A tryptophan in a greasy N-terminal helix stands out at the chosen site on the DUF3889 domain-containing protein from Bacillaceae. The site also takes in a lysine-bearing helix and a neighboring strand.

Target sequence: MKLLRTVPFLLLIGIFYWTIGVQAQIPPYAKWGQVAMKETKERYPNADIIDYHHIGRDTGTSTSTEKFKLWLKEDTREFGLLITITFDKQTEEIIDITSGETTRQQYNRV

Starting design, a 73-residue minibinder: DEEKLEKIIELFKKFQQKFLQYLEKKLKEYKKKFGYSDEKMDEIKSPFELYFFLEFLEEHGGEFEEKLEEILQ

Backbone model:
């Protein structure tokens, strides 16, 4: 995604959160769903995200992963995207974000 | 400058109103088009709000930026 030249990205994100507010009922993984959307928009700027599903969280000793599957439409093709976000359990700093494209059959299996 | 600050605040409020209208339209569109239940809408709302905000910035962010630059000159 291309950021606006004059307005820093942090200010734009501040406007977003101020506009929609912080909701106490947001599931713990909802923050990571937003990360997945932003990452997908950056990697596939011409694709439409037309479905979203939280697969689950796996908790390790010092890190956790959040996994999501998205359905994308880009011009004449549609495909799935599996996104895995790995983060530090204590600080919630992002360690790694990986993704892989899927067919419909692979998408339906996860 | 107090007058400039008032203009910036009003610009931000107008931009927010435009985004909220855009967001309402897109969420209703998606719910109808894909037949989402209220439970599914609750799951997707937060991630799609950010996604639609990013889309909105691509469409209207330049206009907002131009107006802000005009005030700050």
């Amino acid at each position: 995604m291309k950021l606006l030249r004059t307005v820093p990205f942090l200010l734009l994100i501040g406007i977003f959160y101020w506009t929609i507010g912080v909701q106490a009922q947001i599931p713990p993984y909802a923050k990571w769903g937003q990360v997945a959307m932003k990452e997908t928009k950056e990697r596939y700027p011409n694709a439409d995200i037309i479905d979203y599903h939280h697969i689950g969280r796996d908790t390790g000793t010092s890190t956790s992963t959040e996994k999501f599957k998205l359905w994308l439409k880009e011009d004449t093709r549609e495909f799935g995207l599996l996104i895995t976000i790995t983060f530090d359990k204590q600080t919630e700093e992002i360690i790694d974000i990986t993704s892989g494209e899927t067919t419909r059959q692979q998408y339906n299996r996860v | 400058d107090e007058e400039k600050l008032e203009k910036i605040i009003e610009l931000f409020k107008k931009f927010q109103q435009k985004f909220l209208q855009y967001l309402e339209k897109k969420l209703k569109e998606y719910k109808k088009k894909f037949g989402y239940s209220d439970e599914k809408m609750d799951e997707i709302k937060s991630p799609f709000e950010l996604y639609f905000f990013l889309e909105f910035l691509e469409e209207h962010g330049g206009e907002f930026e131009e107006k802000l630059e005009e005030i700050l000159q």

All structures and effects on binding were computed from a model's assessment of the interface, not measured. Each mutant was built from and compared with the reference, the best design so far, initially the starting design. Residues belong to the binder unless marked as the target's.

## Mutant 1

E43D/E49D/L54F/E69I was predicted to diminish binding sharply. In the reference's second helix, E49 lay against target F16 and I20, L54 against target M1, K38 and K41, and E69 hydrogen-bonded to target T6, while E43 was peripheral. The mutant could not be placed reliably, and no single mutation could be blamed.

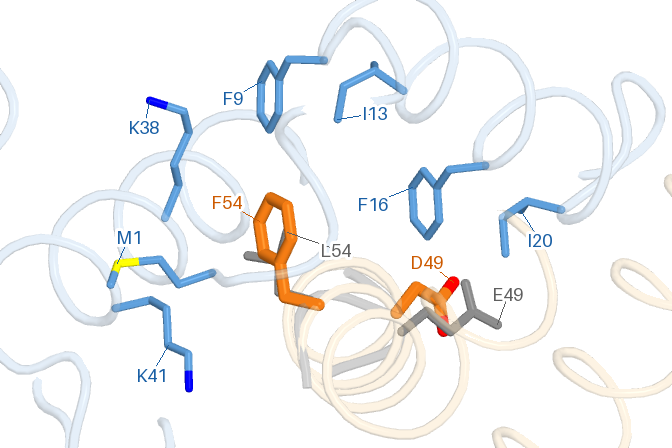
L54F and E49D near target F16, I20, K38 and K41, with old side chains gray, new ones orange and target residues blue. Each close-up shows one of several predicted models, with close polar atoms joined by dashes; some don't hold up in repeat predictions, and the text doesn't count them.

## Mutant 2

G61M was predicted to leave binding about the same. The second-helix glycine had only grazed target L4, whereas methionine reached target L12. Elsewhere, L54 left target M1 and E65 lost its hydrogen bonds to target T6, possibly offsetting the gain.

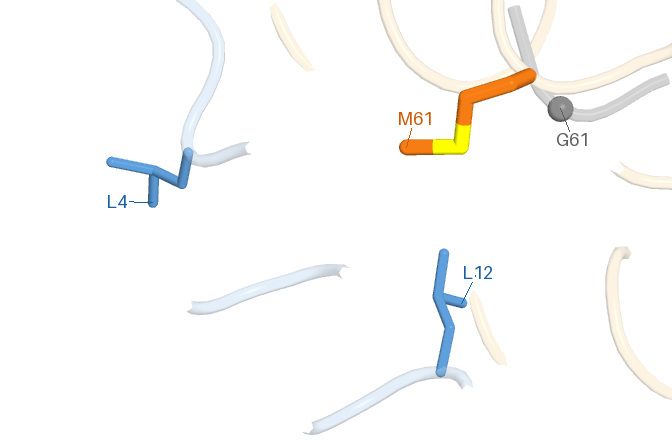
G61M with target L4 and L12.

## Mutant 3

Y51V was predicted to bind far more weakly. The tyrosine, midway along the second helix, had rested on target M37 and I49 and hydrogen-bonded to the latter's backbone. Valine is much shorter and lacks the hydroxyl, which probably explains why no dependable binding mode emerged.

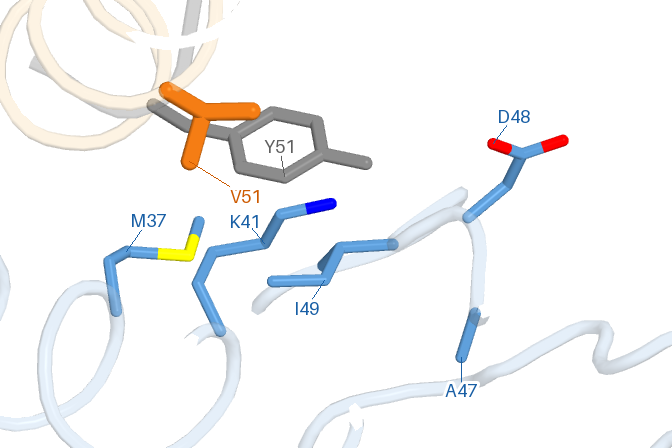
Y51V with target M37, K41 and I49.

## Mutant 4

E69S had little predicted effect on binding. Near the binder's C terminus, glutamate had hydrogen-bonded to target T6; serine scarcely reached it, while E65 gained contact with target V7. That hydrogen bond appeared dispensable.

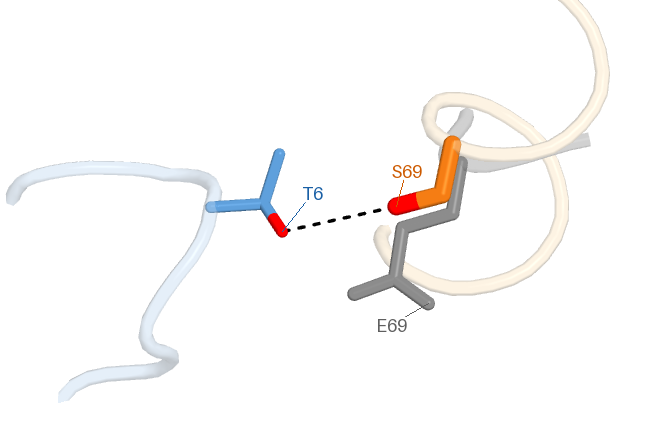
E69S with target T6.

## Mutant 5

I44V/F48Y/L54F/E65L was predicted to diminish binding greatly, and its placement was uncertain. Along the second helix, I44 had met target Y52, F48 had covered target M37 and I49, and E65 had hydrogen-bonded to target R5 and T6, which a leucine side chain cannot do. L54F recurred, again among other mutations, so its share remained unknown.

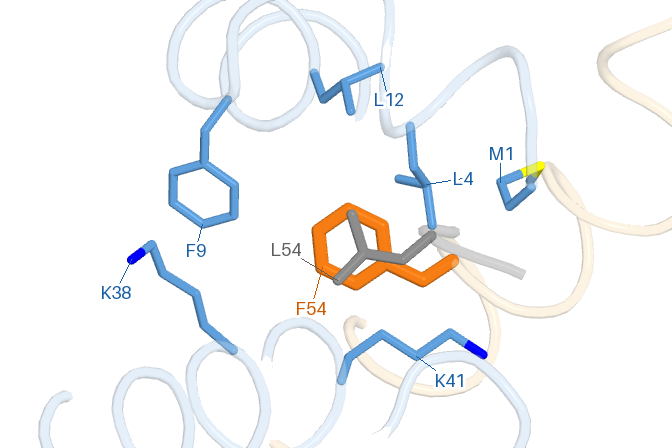
L54F with target M1, F9, K38 and K41.

## Mutant 6

P47M/E49W/L54E was predicted to bind much more weakly. P47 had nestled against target G33, M37 and Y52. The mutations added bulk at 47 and 49 and put a charge where L54 had made nonpolar contact. Any of these could have been disruptive, but the complex was too uncertain to tell.

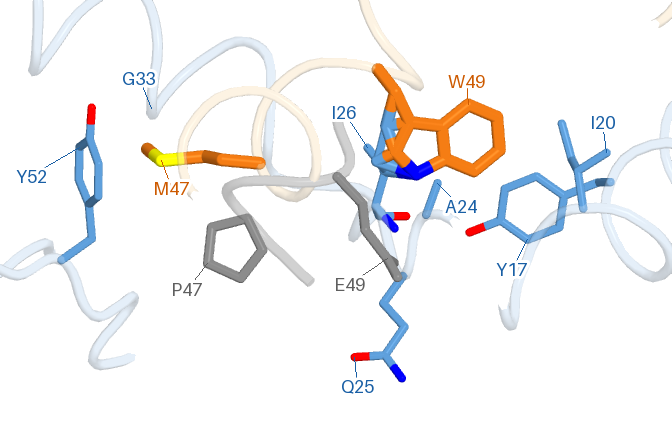
P47M and E49W with target I20, G33 and Y52.

## Mutant 7

For P47D/L54N/E65L, predicted binding fell steeply, with no trustworthy arrangement of the chains. Polar groups replaced nonpolar ones facing target M37 and Y52 (position 47) and target M1, K38 and K41 (position 54), and E65's hydrogen-bonding side chain was removed. Burying polar groups without partners is costly and may have contributed.

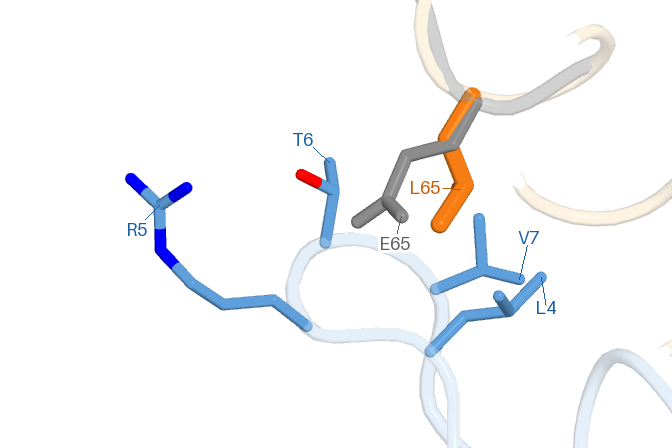
E65L, laid onto the reference pose, with target L4, R5, T6 and V7.

## Mutant 8

F12K/L50Q/F53M/L54I was predicted to diminish binding. The binder shifted: position 12, in the first helix, moved from target L11 and I15 to target F16, and position 53 from target L12 and F16 to target W18. Q50 kept only target Q34, I54 kept only target K38, and F19 and L20 lost their contacts. The more polar surface probably suited the target's greasy helix poorly.

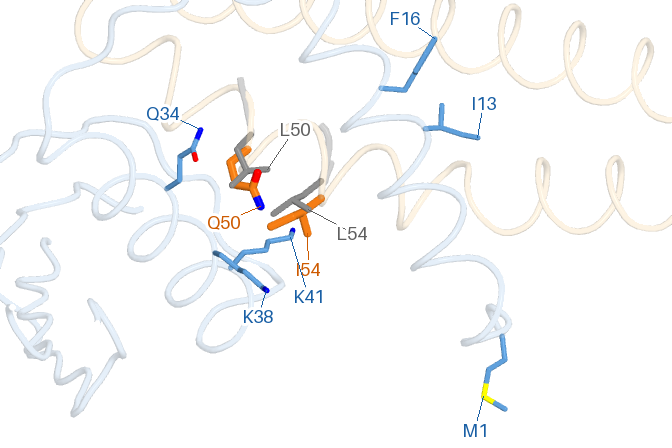
L50Q and L54I with target F16, Q34, K38 and K41.

## Mutant 9

K40A alone was predicted to diminish binding severely. Early in the second helix, the lysine had formed a salt bridge with target D51 and a hydrogen bond to the backbone of target Y52. Alanine can do neither, and the mutant found no convincing placement, suggesting that the lysine anchored the binder to the strand.

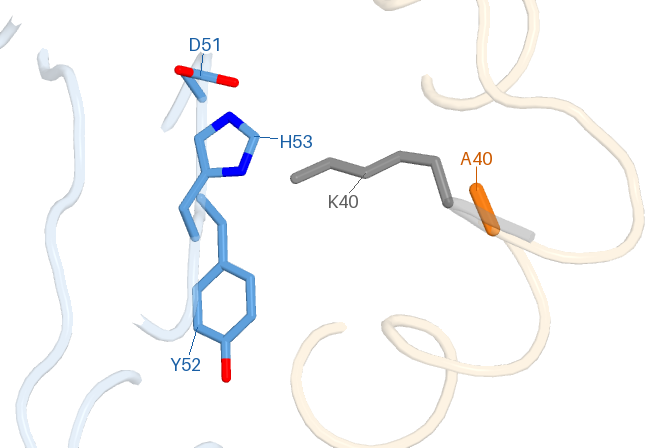
K40A with target D51, Y52 and H53.

## Mutant 10

F34L/F48W/F53Y/L57A was predicted to bind far more weakly. All had been hydrophobic contacts: F34 with target I50, F48 with target M37 and I49, F53 with target L12 and F16, and L57 with target L12. Their altered sizes may have spoiled the fit, but no reliable complex was available to separate the effects.

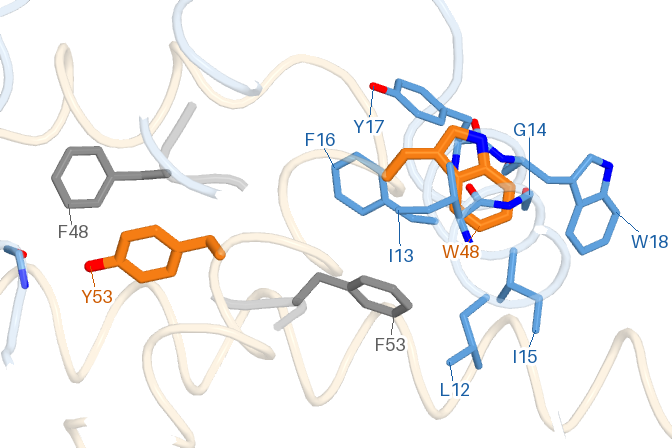
F48W and F53Y, laid onto the reference pose, with target L12, F16 and I49.

## Mutant 11

L50F was predicted to boost binding and became the reference. Phenylalanine kept leucine's contacts with target F16 and Q34 and added target I13, so the larger ring probably filled the space between the target's helices better. F48 also reached target I50, while F12 moved from target I15 to target W18 and F19 left target F16.

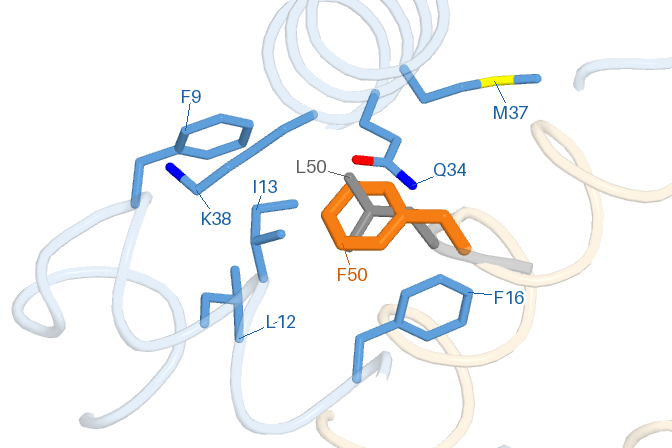
L50F with target I13, F16 and Q34.

## Mutant 12

D1S/F19L/L23I/E58D, built on L50F, was predicted to bind more tightly and was carried forward. In the first helix, I23 reached target F16, where leucine had made no steady contact, and L19 stayed on target T19. D58 kept the salt bridge to target K41, trading target L4 for target M1; position 1 remained outside the interface. F12 and F15 gained contact with target I15, though F53 lost it. Better nonpolar packing may have helped, but no mutation was tested separately.

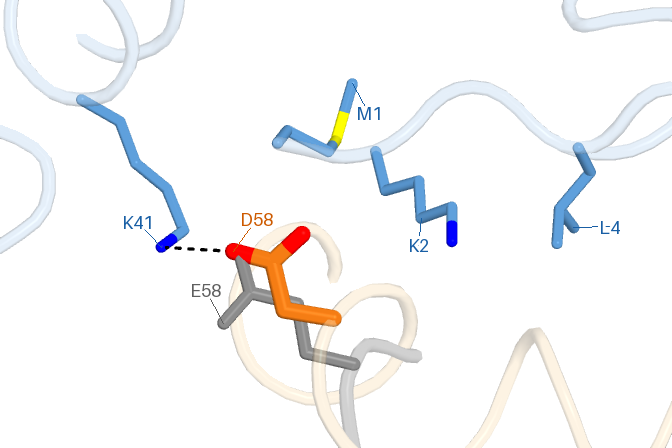
E58D with target M1, L4 and K41.

## Mutant 13

L20I/Y36H/L54F/E55K was predicted to diminish binding markedly. K55 turned a like-charge approach to target D48 into a salt bridge, and I20 still met target T19. However, H36, in the connecting loop, lost tyrosine's hydrogen bond to the backbone of target I50, F54 lost target K38 and K41, and I23 left target F16. These losses seemingly outweighed the new charge pair.

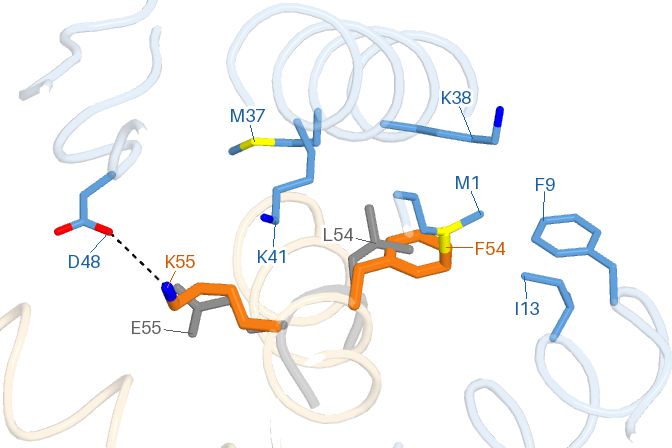
L54F and E55K with target F9, K38, K41 and D48.

## Mutant 14

K13M/I23Y/F48L was predicted to bind much more weakly. Neither M13 nor Y23 held a steady contact, leaving target F16 without its partner at 23. F48 had spanned target M37 and the strand from I49 to Y52, which leucine hardly reached. Y51 also lost its hydrogen bond to the backbone of target I49. New bonds from Y30 and K33 to target D48 apparently did not compensate.

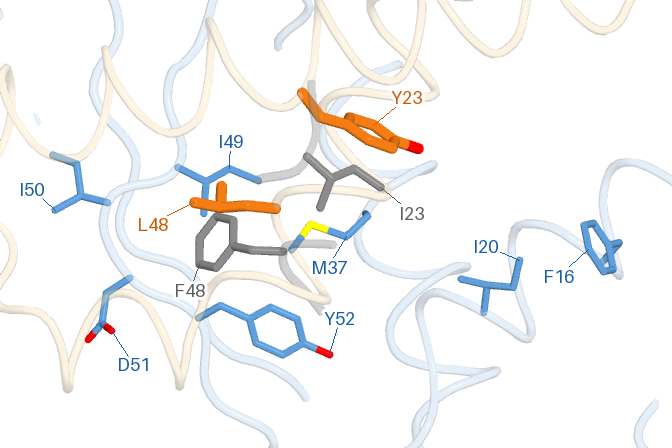
F48L and I23Y with target F16, M37, I49 and Y52.

## Mutant 15

Q16K/F48M/E55K was predicted to boost binding and became the reference. K16 kept target W18 and T19 but not I15. K55 lay against target K41 and removed the negative charge near target D48, a plausible but unisolated benefit. Y30 hydrogen-bonded to target D48, and F50 reached target F9. M48, like L48 before it, made only glancing contact, so losing that ring did not by itself explain the previous mutant's decline.

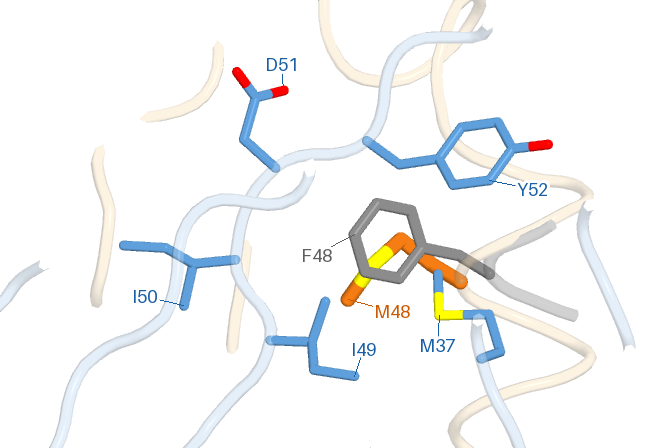
F48M with target M37, I49, I50 and Y52.

## Mutant 16

I23M/F64Y/E65H was predicted to diminish binding substantially. Positions 23 and 64 made little or no contact before or after. E65 had by now lain along target K2, L3 and L4, hydrogen-bonding to the backbone of the latter two; histidine merely touched target L3. Y30 also left target D48 for I49 and I50, and F50 lost target F9. The lost grip on the target's N terminus was a possible cause.

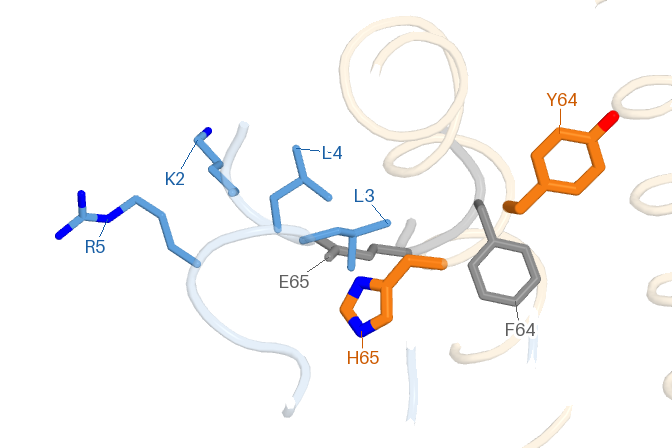
E65H and F64Y with target K2, L3 and L4.

## Final design

Mutant 15 was the best overall, carrying D1S/Q16K/F19L/L23I/F48M/L50F/E55K/E58D. It was predicted to bind far more tightly than the starting design, with a confidently modelled interface.

Final sequence: SEEKLEKIIELFKKFKQKLLQYIEKKLKEYKKKFGYSDEKMDEIKSPMEFYFFLKFLDEHGGEFEEKLEEILQ

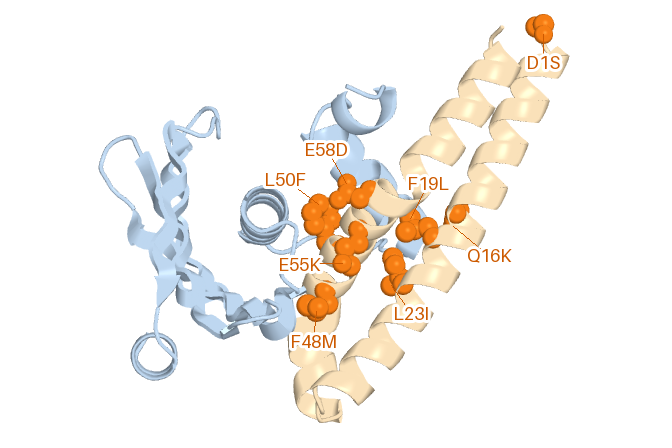
The final complex, with the target pale blue, the binder pale orange and side chains that differ from the start as orange spheres.

## What the target wants

The predictions favored, most clearly, lysine at 40 beside target D51, tyrosine at 51 reaching target M37 and the backbone of target I49, and phenylalanine rather than leucine at 50, against target F9, F16 and Q34. Shrinking the side chain at 40 or 51 was strongly disfavored, whereas 61 and 69 tolerated the changes tried.

Less directly, they favored nonpolar residues at 12, 19, 20 and 53 along the target's greasy helix, proline at 47 against target Y52, and leucine at 54 against target K38 and K41. The preferred polar contacts were Y36 with the target strand's backbone, an acid at 58 with target K41, and E65 with the target's N-terminal backbone; lysine at 55 avoided an acid beside target D48. Every mutant replacing Y36, P47, L54 or E65 was predicted to bind more weakly, so those changes are best avoided, although each came with other mutations.